Swapping side chains on a nanobody against a GIY-YIG domain protein

Our target is a GIY-YIG domain-containing protein from Pseudomonadota, and the stretch we work with may be just one domain of it. The GIY-YIG fold is best known from enzymes that cut DNA. The binder is a nanobody, a single antibody domain that reaches its target mainly through three loops, CDR1, CDR2 and CDR3.

The target's sequence is: MELTMKNPTVENLKVLTQEFFSLHWNAVLLGSDYPEWSDIYEFTGSMPNHDKQGVYAFVKNGVVTYIGVGASSNGTGRYAGHGLGKRFQSYSKVVDGRHVPTDPRLVDAGAMITIGFKPEQSYLAYALEMFLIGKMSTEHNINRPSK
The nanobody we start from is: QVQLVESGGGLVQAGGSLRLSCAVSGRTSGINLTGWFRQAPGKEREFVAGIVKYAGTTYVADSAKGRFTISRDNAKNSVYLQMDSLKPEDTALYYCAAATIVRLELIDSPSGYDYWGQGTQVTVSS

The predicted pose of the binder on its target:
């Protein structure tokens, strides 16, 4: 059977996310209910997980085109006010009560999904982002040098 | 400890259908991957279908595509294999298997699974 491992579909993003949690989520310490990717967000209403730190993906017709993180760069959690909502503000503006994407990559994609962590788990956002970028070939993420 | 109990096997005529069930019990909270394998006499165990628990993604072996469907009932902690358009070459002992660690490249390999059921016999007659 041939598995499509590097195809950047939303379906593969979700499986790779579950792979990450199966390896790195300590359910004894963190509980058994790990976060899930949101439904597709097309800029109507509040972005899912806007009040959380986490990972986001730009999606075009079921294909993941970019993966990024909205989280504090300070690992202590002392300045936890940065999150997915604040990161989204750098890619959009509000016009007549609606969100309008302004970043060309998001405009081209037309949609996004998010996964948000509880504050005490937010350190996993950076690890998850790096894990996903290393496993998927998206259009807009910078390729890392091979060794 | 995790226990897997298969049911739903039996004798069926070619072209017929069966639904296999796998009841998963014990410490199930860490189970992230469930699959079906089969083994005919004198052959190696082969992958039939798999389902990733939370992502919901399914995988079906080429020999079964279009005929077999895997699904999960979250409320019952059960995984099902719907087998349609059965052929005599589908005759085998069918095993349910489960894993705590998901590796995308090992979903179709027995080495990707930690727990195994006893198996249920499926016999397809001409």
């Amino acid at each position: 059977m041939e598995l499509t491992m590097k195809n950047p579909t939303v379906e593969n993003l979700k499986v790779l996310t579950q792979e990450f949690f199966s390896l790195h989520w300590n359910a004894v310490l963190l509980g058994s209910d790990y976060p899930e990717w949101s439904d597709i967000y097309e800029f109507t209403g509040s972005m899912p997980n806007h009040d959380k730190q986490g990972v986001y993906a730009f999606v075009k017709n079921g294909v993941v085109t970019y993966i990024g993180v909205g989280a504090s760069s300070n690992g202590t959690g002392r300045y936890a006010g940065h999150g997915l909502g604040k990161r989204f503000q750098s890619y959009s503006k509000v016009v007549d009560g609606r969100h309008v994407p302004t970043d060309p990559r998001l405009v081209d994609a037309g949609a996004m999904i998010t996964i948000g962590f509880k504050p005490e788990q937010s350190y996993l956002a950076y690890a998850l982002e790096m894990f996903l970028i290393g496993k998927m070939s998206t259009e807009h993420n910078i390729n890392r040098p091979s060794k | 400890q995790v226990q897997l109990v298969e049911s739903g096997g039996g004798l069926v005529q070619a072209g017929g259908s069966l639904r296999l069930s796998c009841a998963v019990s014990g410490r199930t909270s860490g189970i992230n991957l469930t699959g079906w394998f089969r083994q005919a006499p004198g052959k190696e165990r082969e992958f039939v279908a798999g389902i990733v628990k939370y992502a919901g993604t399914t995988y079906v072996a080429d020999s079964a595509k279009g005929r077999f469907t895997i699904s999960r009932d979250n409320a019952k902690n059960s995984v099902y294999l719907q087998m349609d358009s059965l052929k005599p070459e589908d005759t085998a002992l069918y095993y349910c298997a489960a894993a705590t660690i998901v590796r995308l490249e090992l979903i179709d390999s027995p080495s990707g699974y930690d727990y195994w059921g006893q198996g249920t016999q499926v016999t397809v007659s001409s």

Residues are numbered straight along each chain, not by an antibody scheme. The structures here, and every statement about better or worse binding, come from a structure prediction model; treat them as sensible guesses, since nothing has been measured.

The site is mostly one helical stretch of the target, from Glu11 to Leu23, with Met5, Tyr34, Pro35 and Trp37 contributing from loops. It is a mixed surface: greasy side chains such as Val15, Leu16 and Leu23 sit among charged and polar ones such as Glu11, Lys14, Gln18 and Glu19. In the starting pose, the binder's CDR2 lies over Val15 and Gln18, while CDR3 runs along Glu19, Ser22 and Leu23 and sends Leu104 towards Met5, Val15 and Leu16. The binder's Glu105 sits near the target's Glu19, two negative charges close together. Each variant below is compared with the best design so far, which I'll call the parent.

The first variant is V102D, in CDR3. The parent's Val102 rests against the target's Glu19, and its backbone hydrogen-bonds to Ser22. Introduced into this binder, V102D is predicted to be a setback for binding, so the parent stays. The model offers no placement of Asp102 that it trusts, so there are no new contacts to read. A likely reason is charge: aspartate brings a negative group close to the negative Glu19.

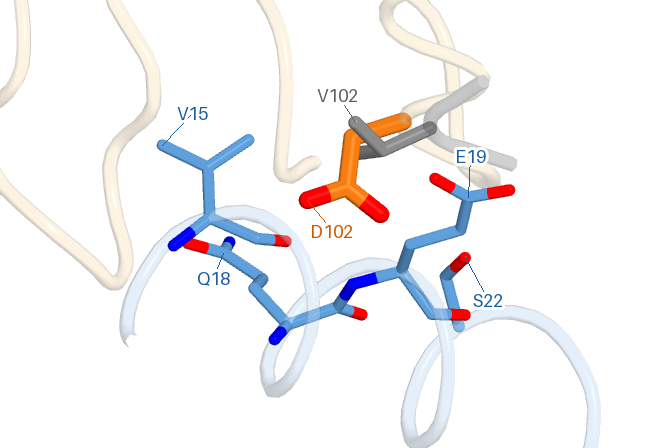
Close-up of V102D laid onto the earlier design's pose, with the old side chain in gray, the new one in orange and the target's Val15, Gln18, Glu19 and Ser22 in blue. Throughout, dashed lines are the polar contacts of just the one model drawn; the text goes by what most predictions agree on, which may be fewer bonds.

Next comes T57V, in CDR2. Thr57 on the binder packs against the target's Val15. Given T57V, the model would expect binding that is improved, and the variant becomes the new parent. Val57 keeps Val15 and also lies against Glu11, although the neighbouring Ala55 gives up its own contact with Val15. The swap trades a hydroxyl for a methyl group, and the greasier side chain probably suits Val15 better.

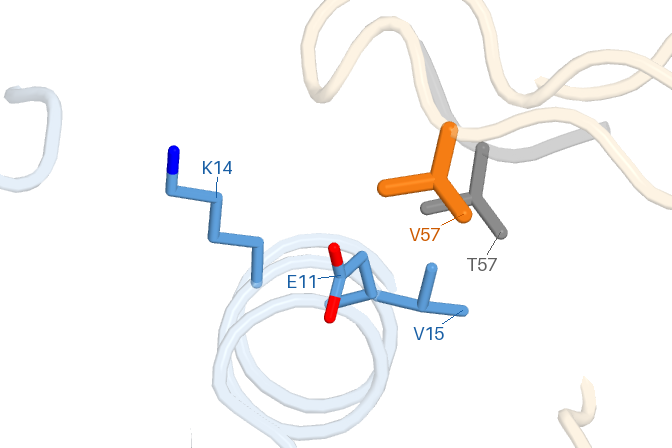
Close-up of T57V, with the target's Glu11, Lys14 and Val15.

Now D108E, towards the end of CDR3. In the current parent, Asp108 packs against the target's Leu3, near the start of its chain. Per the model, D108E probably enhances recognition of the target, so it is carried forward alongside T57V. The charge is unchanged and the side chain is slightly longer, yet Glu108 holds no steady contact with the target. The contacts therefore don't explain the gain.

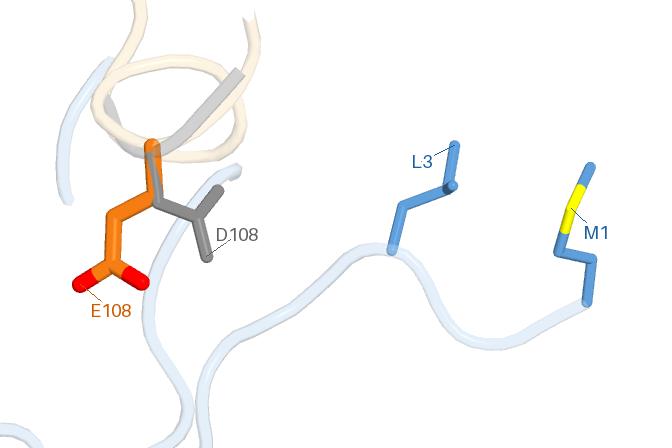
Close-up of D108E, with the target's Met1 and Leu3.

The next variant is A55Y, back in CDR2. Ala55 is a small residue resting on the target's Lys14. The predicted affinity conferred by A55Y trails that of the parent, which is kept. On paper the tyrosine makes more of the surface: it packs against Lys14, Glu36 and Trp37, and its side chain hydrogen-bonds to the backbone of Trp37. Those contacts don't account for the loss. One possibility is that so large a ring is costly to fit where alanine sat.

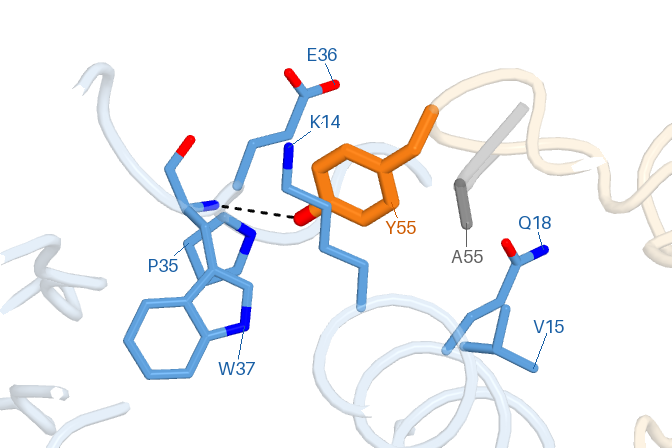
Close-up of A55Y, with the target's Lys14, Val15, Gln18, Pro35, Glu36 and Trp37.

V52I also falls in CDR2. The binder's Val52 packs against the target's Val15 and Gln18, and isoleucine is just as greasy but one carbon larger. If V52I goes ahead, the parent is predicted to be by far the better binder of the target, and it stays in place. The model finds no reliable pose for the variant. Since the two side chains differ so little in character, the extra bulk is the natural suspect, though the contacts can't confirm it.

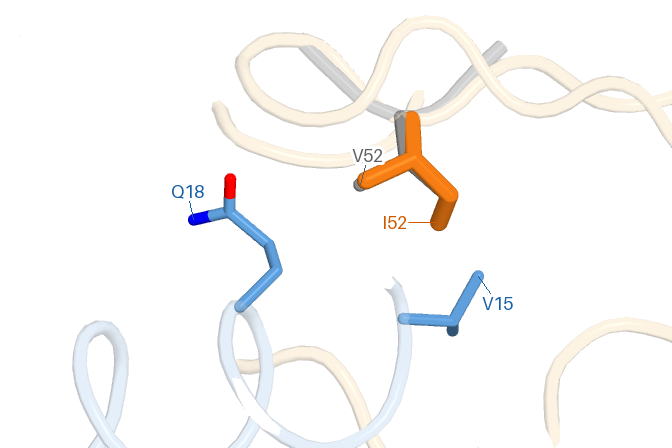
Close-up of V52I, with the target's Val15 and Gln18.

T100R takes us to the start of CDR3. Thr100 sits at the edge of the interface, just grazing the target's Ser22. Introduced into this binder, T100R is, by prediction, a setback for binding, and the parent is unchanged. Arg100 grazes Ser22 in much the same way, so the differences lie elsewhere. The binder's Tyr54 picks up Lys14 and Thr17, plus a side-chain hydrogen bond to the backbone of Trp37, while Asn32 loses its hydrogen bond to Gln18 and Val102 loses Glu19. With gains and losses mixed like this, the contacts don't settle the reason.

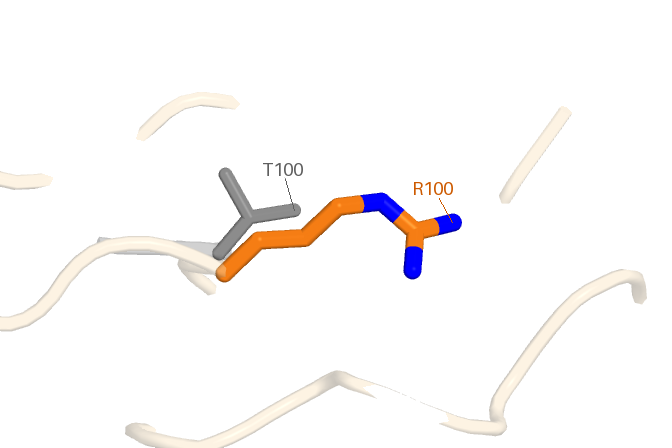
Close-up of T100R, where no target residue is close enough to be drawn.

Tyr54 itself is the next position, with Y54L. This CDR2 tyrosine packs against the target's Gln18 and Tyr34. Given Y54L, the model would expect binding that is essentially unaltered, and the parent is retained. Leu54 lies against Lys14, Thr17, Gln18, Tyr34 and Glu36, and its backbone hydrogen-bonds to Gln18. Nearby, the binder's Lys53 gains Tyr34, and Val102 exchanges Glu19 for Gln18. The aromatic ring seems dispensable here, perhaps because a greasy chain can cover the same ground.

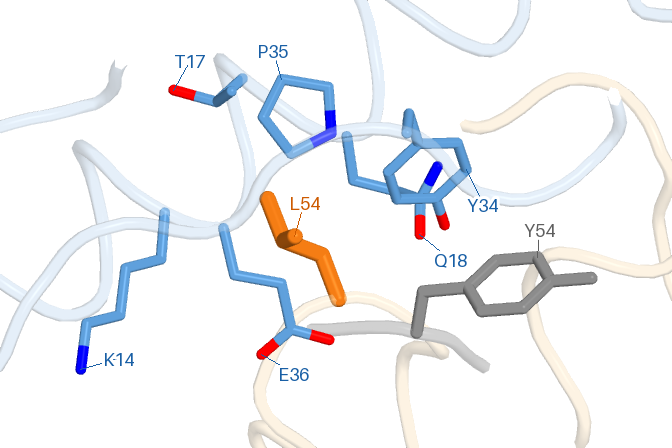
Close-up of Y54L, with the target's Lys14, Thr17, Gln18, Tyr34, Pro35 and Glu36.

V102L returns to the CDR3 valine that lies on Glu19 and whose backbone hydrogen-bonds to Ser22. Per the model, V102L probably leaves recognition of the target intact; being no better, it isn't carried forward. Leu102 keeps both of those contacts and adds Gln18. Elsewhere, Asn32 gains a backbone hydrogen bond to Gln18, and Tyr59 loses its packing on Val15. The likely reading is that one greasy side chain stands in for another at this spot.

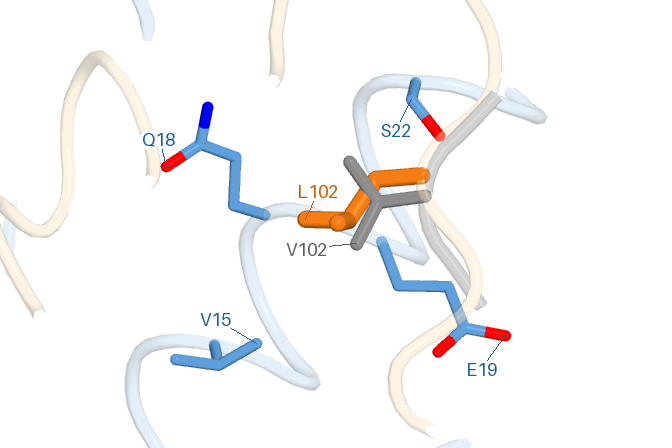
Close-up of V102L, with the target's Val15, Gln18, Glu19 and Ser22.

V52T revisits the valine that packs against the target's Val15 and Gln18. Threonine has nearly the same size, with a hydroxyl in place of a methyl. The affinity predicted for V52T trails that of the parent by a wide margin, and the parent stays. Here too the model can't place the variant with confidence. Size is hardly the issue this time, so the likely cost is polarity set against Val15.

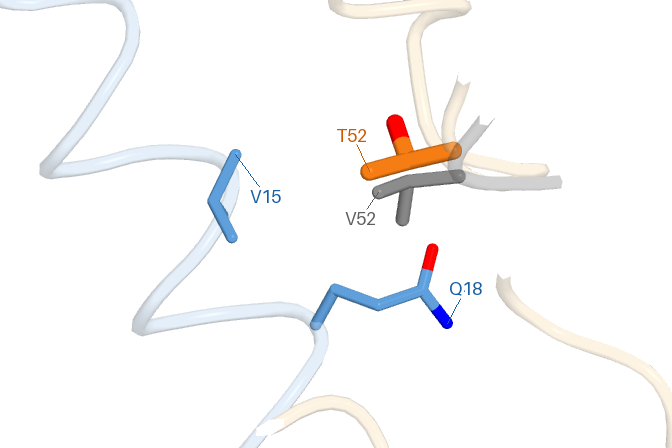
Close-up of V52T, with the target's Val15 and Gln18.

V57T puts the original threonine back at position 57, now in a binder that also carries D108E. The parent's Val57 packs against the target's Glu11 and Val15. If V57T goes ahead, the parent is expected to be much the better binder of the target, so the valine remains. Thr57 still touches Val15 and hydrogen-bonds to Glu11, and the binder's Arg103 forms a salt bridge with Glu19. Even these polar contacts don't rescue the prediction, which suggests that greasy surface counts for more at position 57.

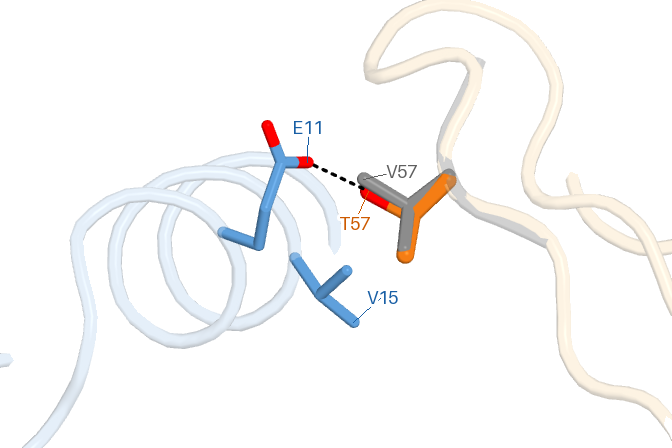
Close-up of V57T, with the target's Glu11 and Val15.

V102D now gets a second hearing, in a parent that carries T57V and D108E. Val102 has the same contacts as at first: packing on Glu19 and a backbone hydrogen bond to Ser22. Introduced into this binder, V102D is predicted to be a severe setback for binding, and the parent is kept. The model again gives no dependable pose. Leucine was tolerated at this position, so the trouble probably lies in aspartate's charge, close to Glu19, rather than in any change at all.

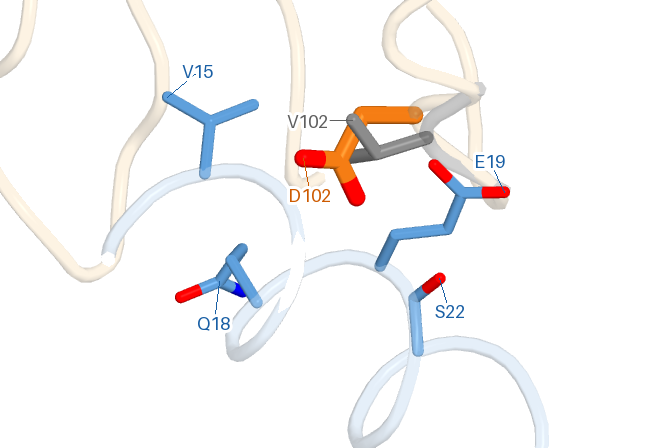
Close-up of V102D laid onto the earlier design's pose, with the target's Val15, Gln18, Glu19 and Ser22.

Y59F removes a single hydroxyl from a CDR2 tyrosine that packs against the target's Val15. Given Y59F, the model would expect binding that is diminished, and the parent holds its place. Phe59 still packs on Val15, and the binder's Arg103 gains a contact with Leu23. Nothing in those contacts explains the drop. All we can infer is that the hydroxyl is worth something, by a route the pose doesn't show.

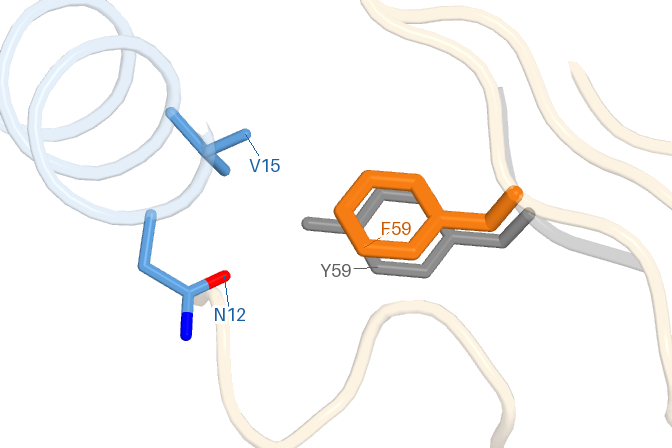
Close-up of Y59F, with the target's Asn12 and Val15.

V57K places a positive charge where Val57 packs against the target's Glu11 and Val15. One could argue it either way, since Glu11 is negative and Val15 is greasy. Per the model, V57K probably impairs recognition of the target, and badly, so the parent goes on unchanged. No trustworthy pose emerges, and no salt bridge to Glu11 can be claimed. The likely problem is a charged group set against Val15.

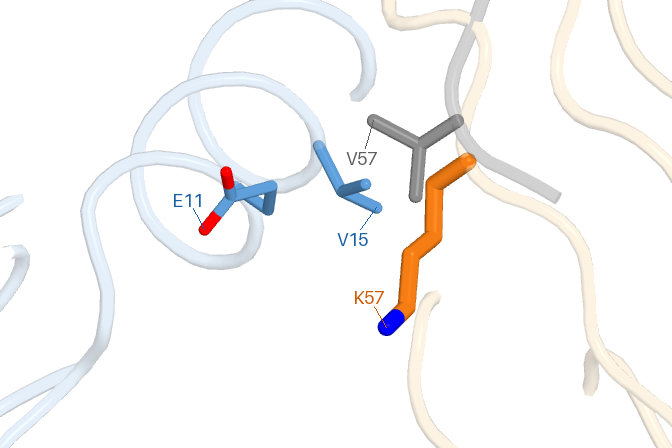
Close-up of V57K, with the target's Glu11 and Val15.

Y54M brings us back to the tyrosine that rests on the target's Gln18 and Tyr34. The affinity conferred by Y54M is predicted to exceed that of the parent, so it joins T57V and D108E in the new parent. Met54 packs against Lys14, Thr17, Gln18, Phe21 and Tyr34, and its backbone hydrogen-bonds to Gln18. Leucine covered much of this ground without an advantage, but it didn't touch Phe21. Methionine's longer, flexible, greasy chain may be what makes the difference.

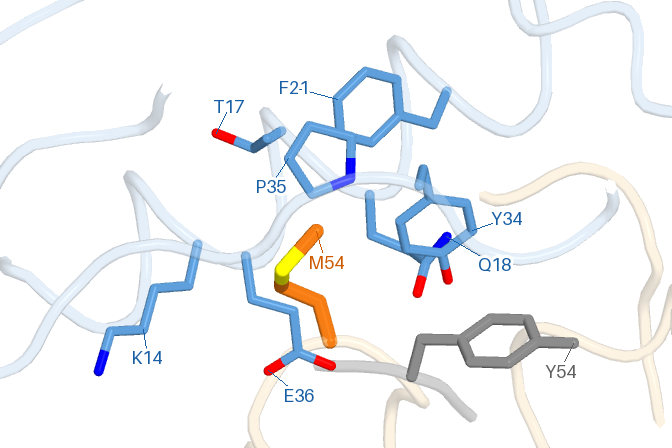
Close-up of Y54M, with the target's Lys14, Thr17, Gln18, Phe21, Tyr34, Pro35 and Glu36.

T100Q tests the edge of CDR3 once more, where Thr100 only skims the target's Ser22. If T100Q goes ahead, the parent is predicted to be matched as a binder of the target, and without a gain the threonine stays. Gln100 skims Ser22 just as lightly. A longer, uncharged side chain probably matters little where there is so little contact to change.

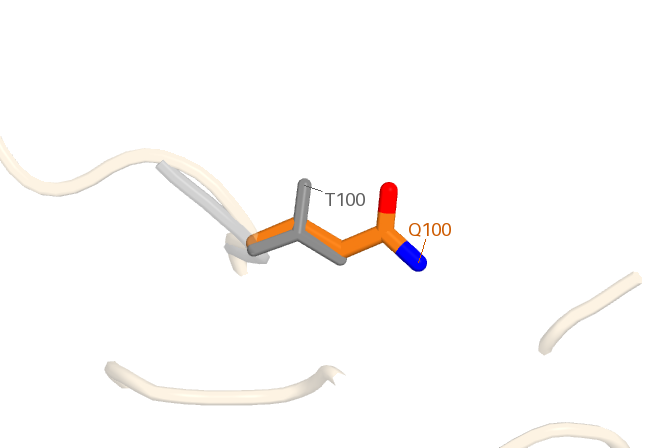
Close-up of T100Q, where no target residue is close enough to be drawn.

I107P sits deeper in CDR3. The binder's Ile107 makes only a faint contact with the target's Val15. Introduced into this binder, I107P is, on the model's prediction, a major setback for binding, and the parent stands. The model has no firm pose for it. So slight a contact can't explain so large a loss; proline's rigid backbone may disturb the loop's shape instead.

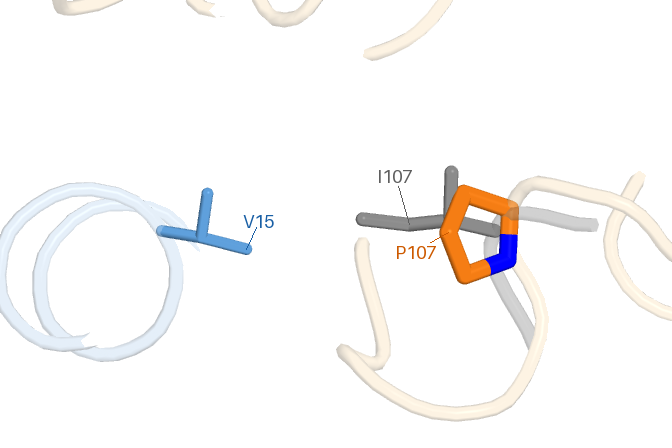
Close-up of I107P, with the target's Val15.

V57K is tried afresh, this time with Met54 next door. In this parent, Val57 packs against the target's Glu11, Lys14 and Val15. Given V57K, the model would expect binding that is greatly diminished, so valine is kept. The pose is once more too uncertain to interpret. Besides facing the greasy Val15, the new lysine would now sit near Lys14, a like charge that probably doesn't help.

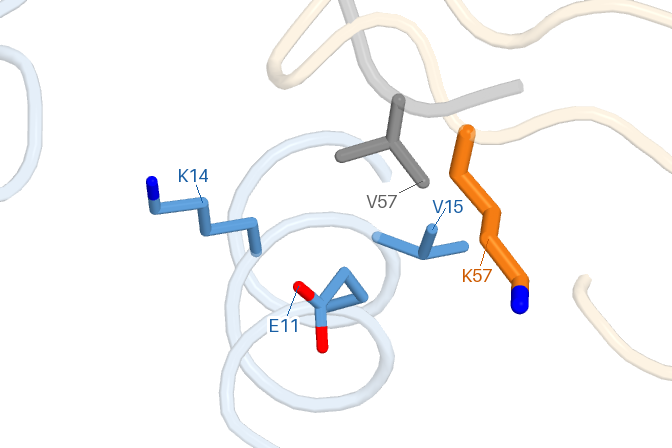
Close-up of V57K, with the target's Glu11, Lys14 and Val15.

I101N, in CDR3, replaces an isoleucine that packs against the target's Leu23. Per the model, I101N probably impairs recognition of the target, and the parent is retained. Asn101 loses Leu23 and merely brushes Ser22. The likely reason is simple: a polar side chain is a poor partner for a leucine.

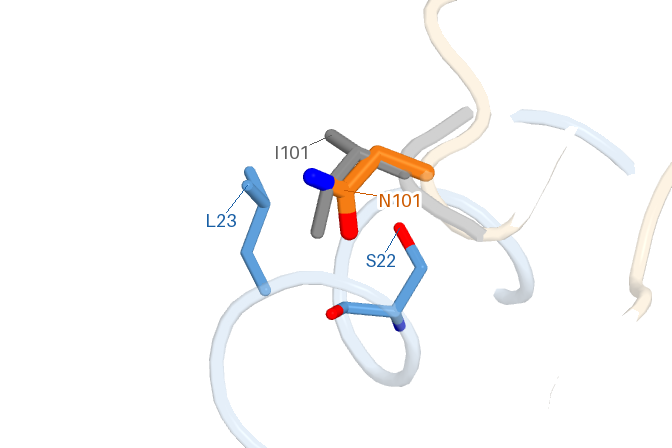
Close-up of I101N, with the target's Ser22 and Leu23.

That was the last variant, so the parent now standing is the best design overall. It carries T57V, D108E and Y54M, and it is predicted to bind far better than the starting nanobody, through an interface the model holds with moderate confidence.

The final sequence is: QVQLVESGGGLVQAGGSLRLSCAVSGRTSGINLTGWFRQAPGKEREFVAGIVKMAGVTYVADSAKGRFTISRDNAKNSVYLQMDSLKPEDTALYYCAAATIVRLELIESPSGYDYWGQGTQVTVSS

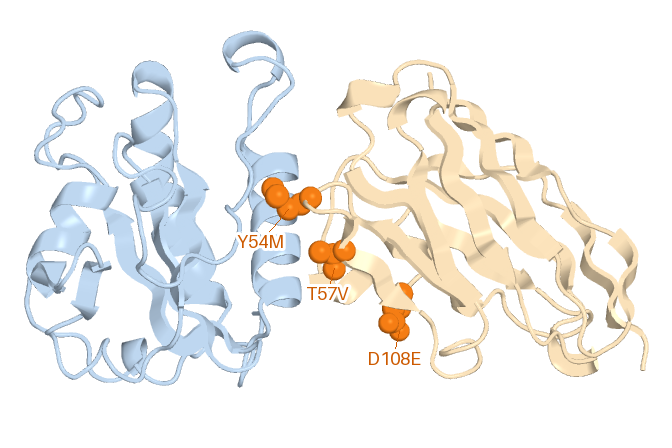
The whole final complex, with the target in pale blue, the binder in pale orange and the side chains that differ from the start as orange spheres.

So what does this target want from a binder? The predictions favor a greasy CDR2 face over the target's Val15. Position 52 wants valine, neither larger nor more polar. Position 57 also wants valine; threonine and lysine both fare much worse there. Position 54 favors a long, flexible, greasy chain that reaches from Lys14 to Phe21 and Tyr34: methionine comes out ahead, with leucine and tyrosine about level. Position 55 favors small alanine over tyrosine, and position 59 favors tyrosine over phenylalanine, for reasons the contacts don't reveal.

In CDR3, position 101 wants a greasy side chain against Leu23, and position 102 accepts valine or leucine but not aspartate beside Glu19. Leu104, packed among Met5, Val15 and Leu16, and Arg103, paired with Glu19, look useful in the final pose, though neither was varied. Position 100 tolerates glutamine but not arginine, and position 107 should not be proline. Glutamate at 108 is favored over aspartate, without a contact to explain it. Above all, the predictions advise against putting polar or charged groups on the greasy patches, and against reading extra contacts as a promise of better binding.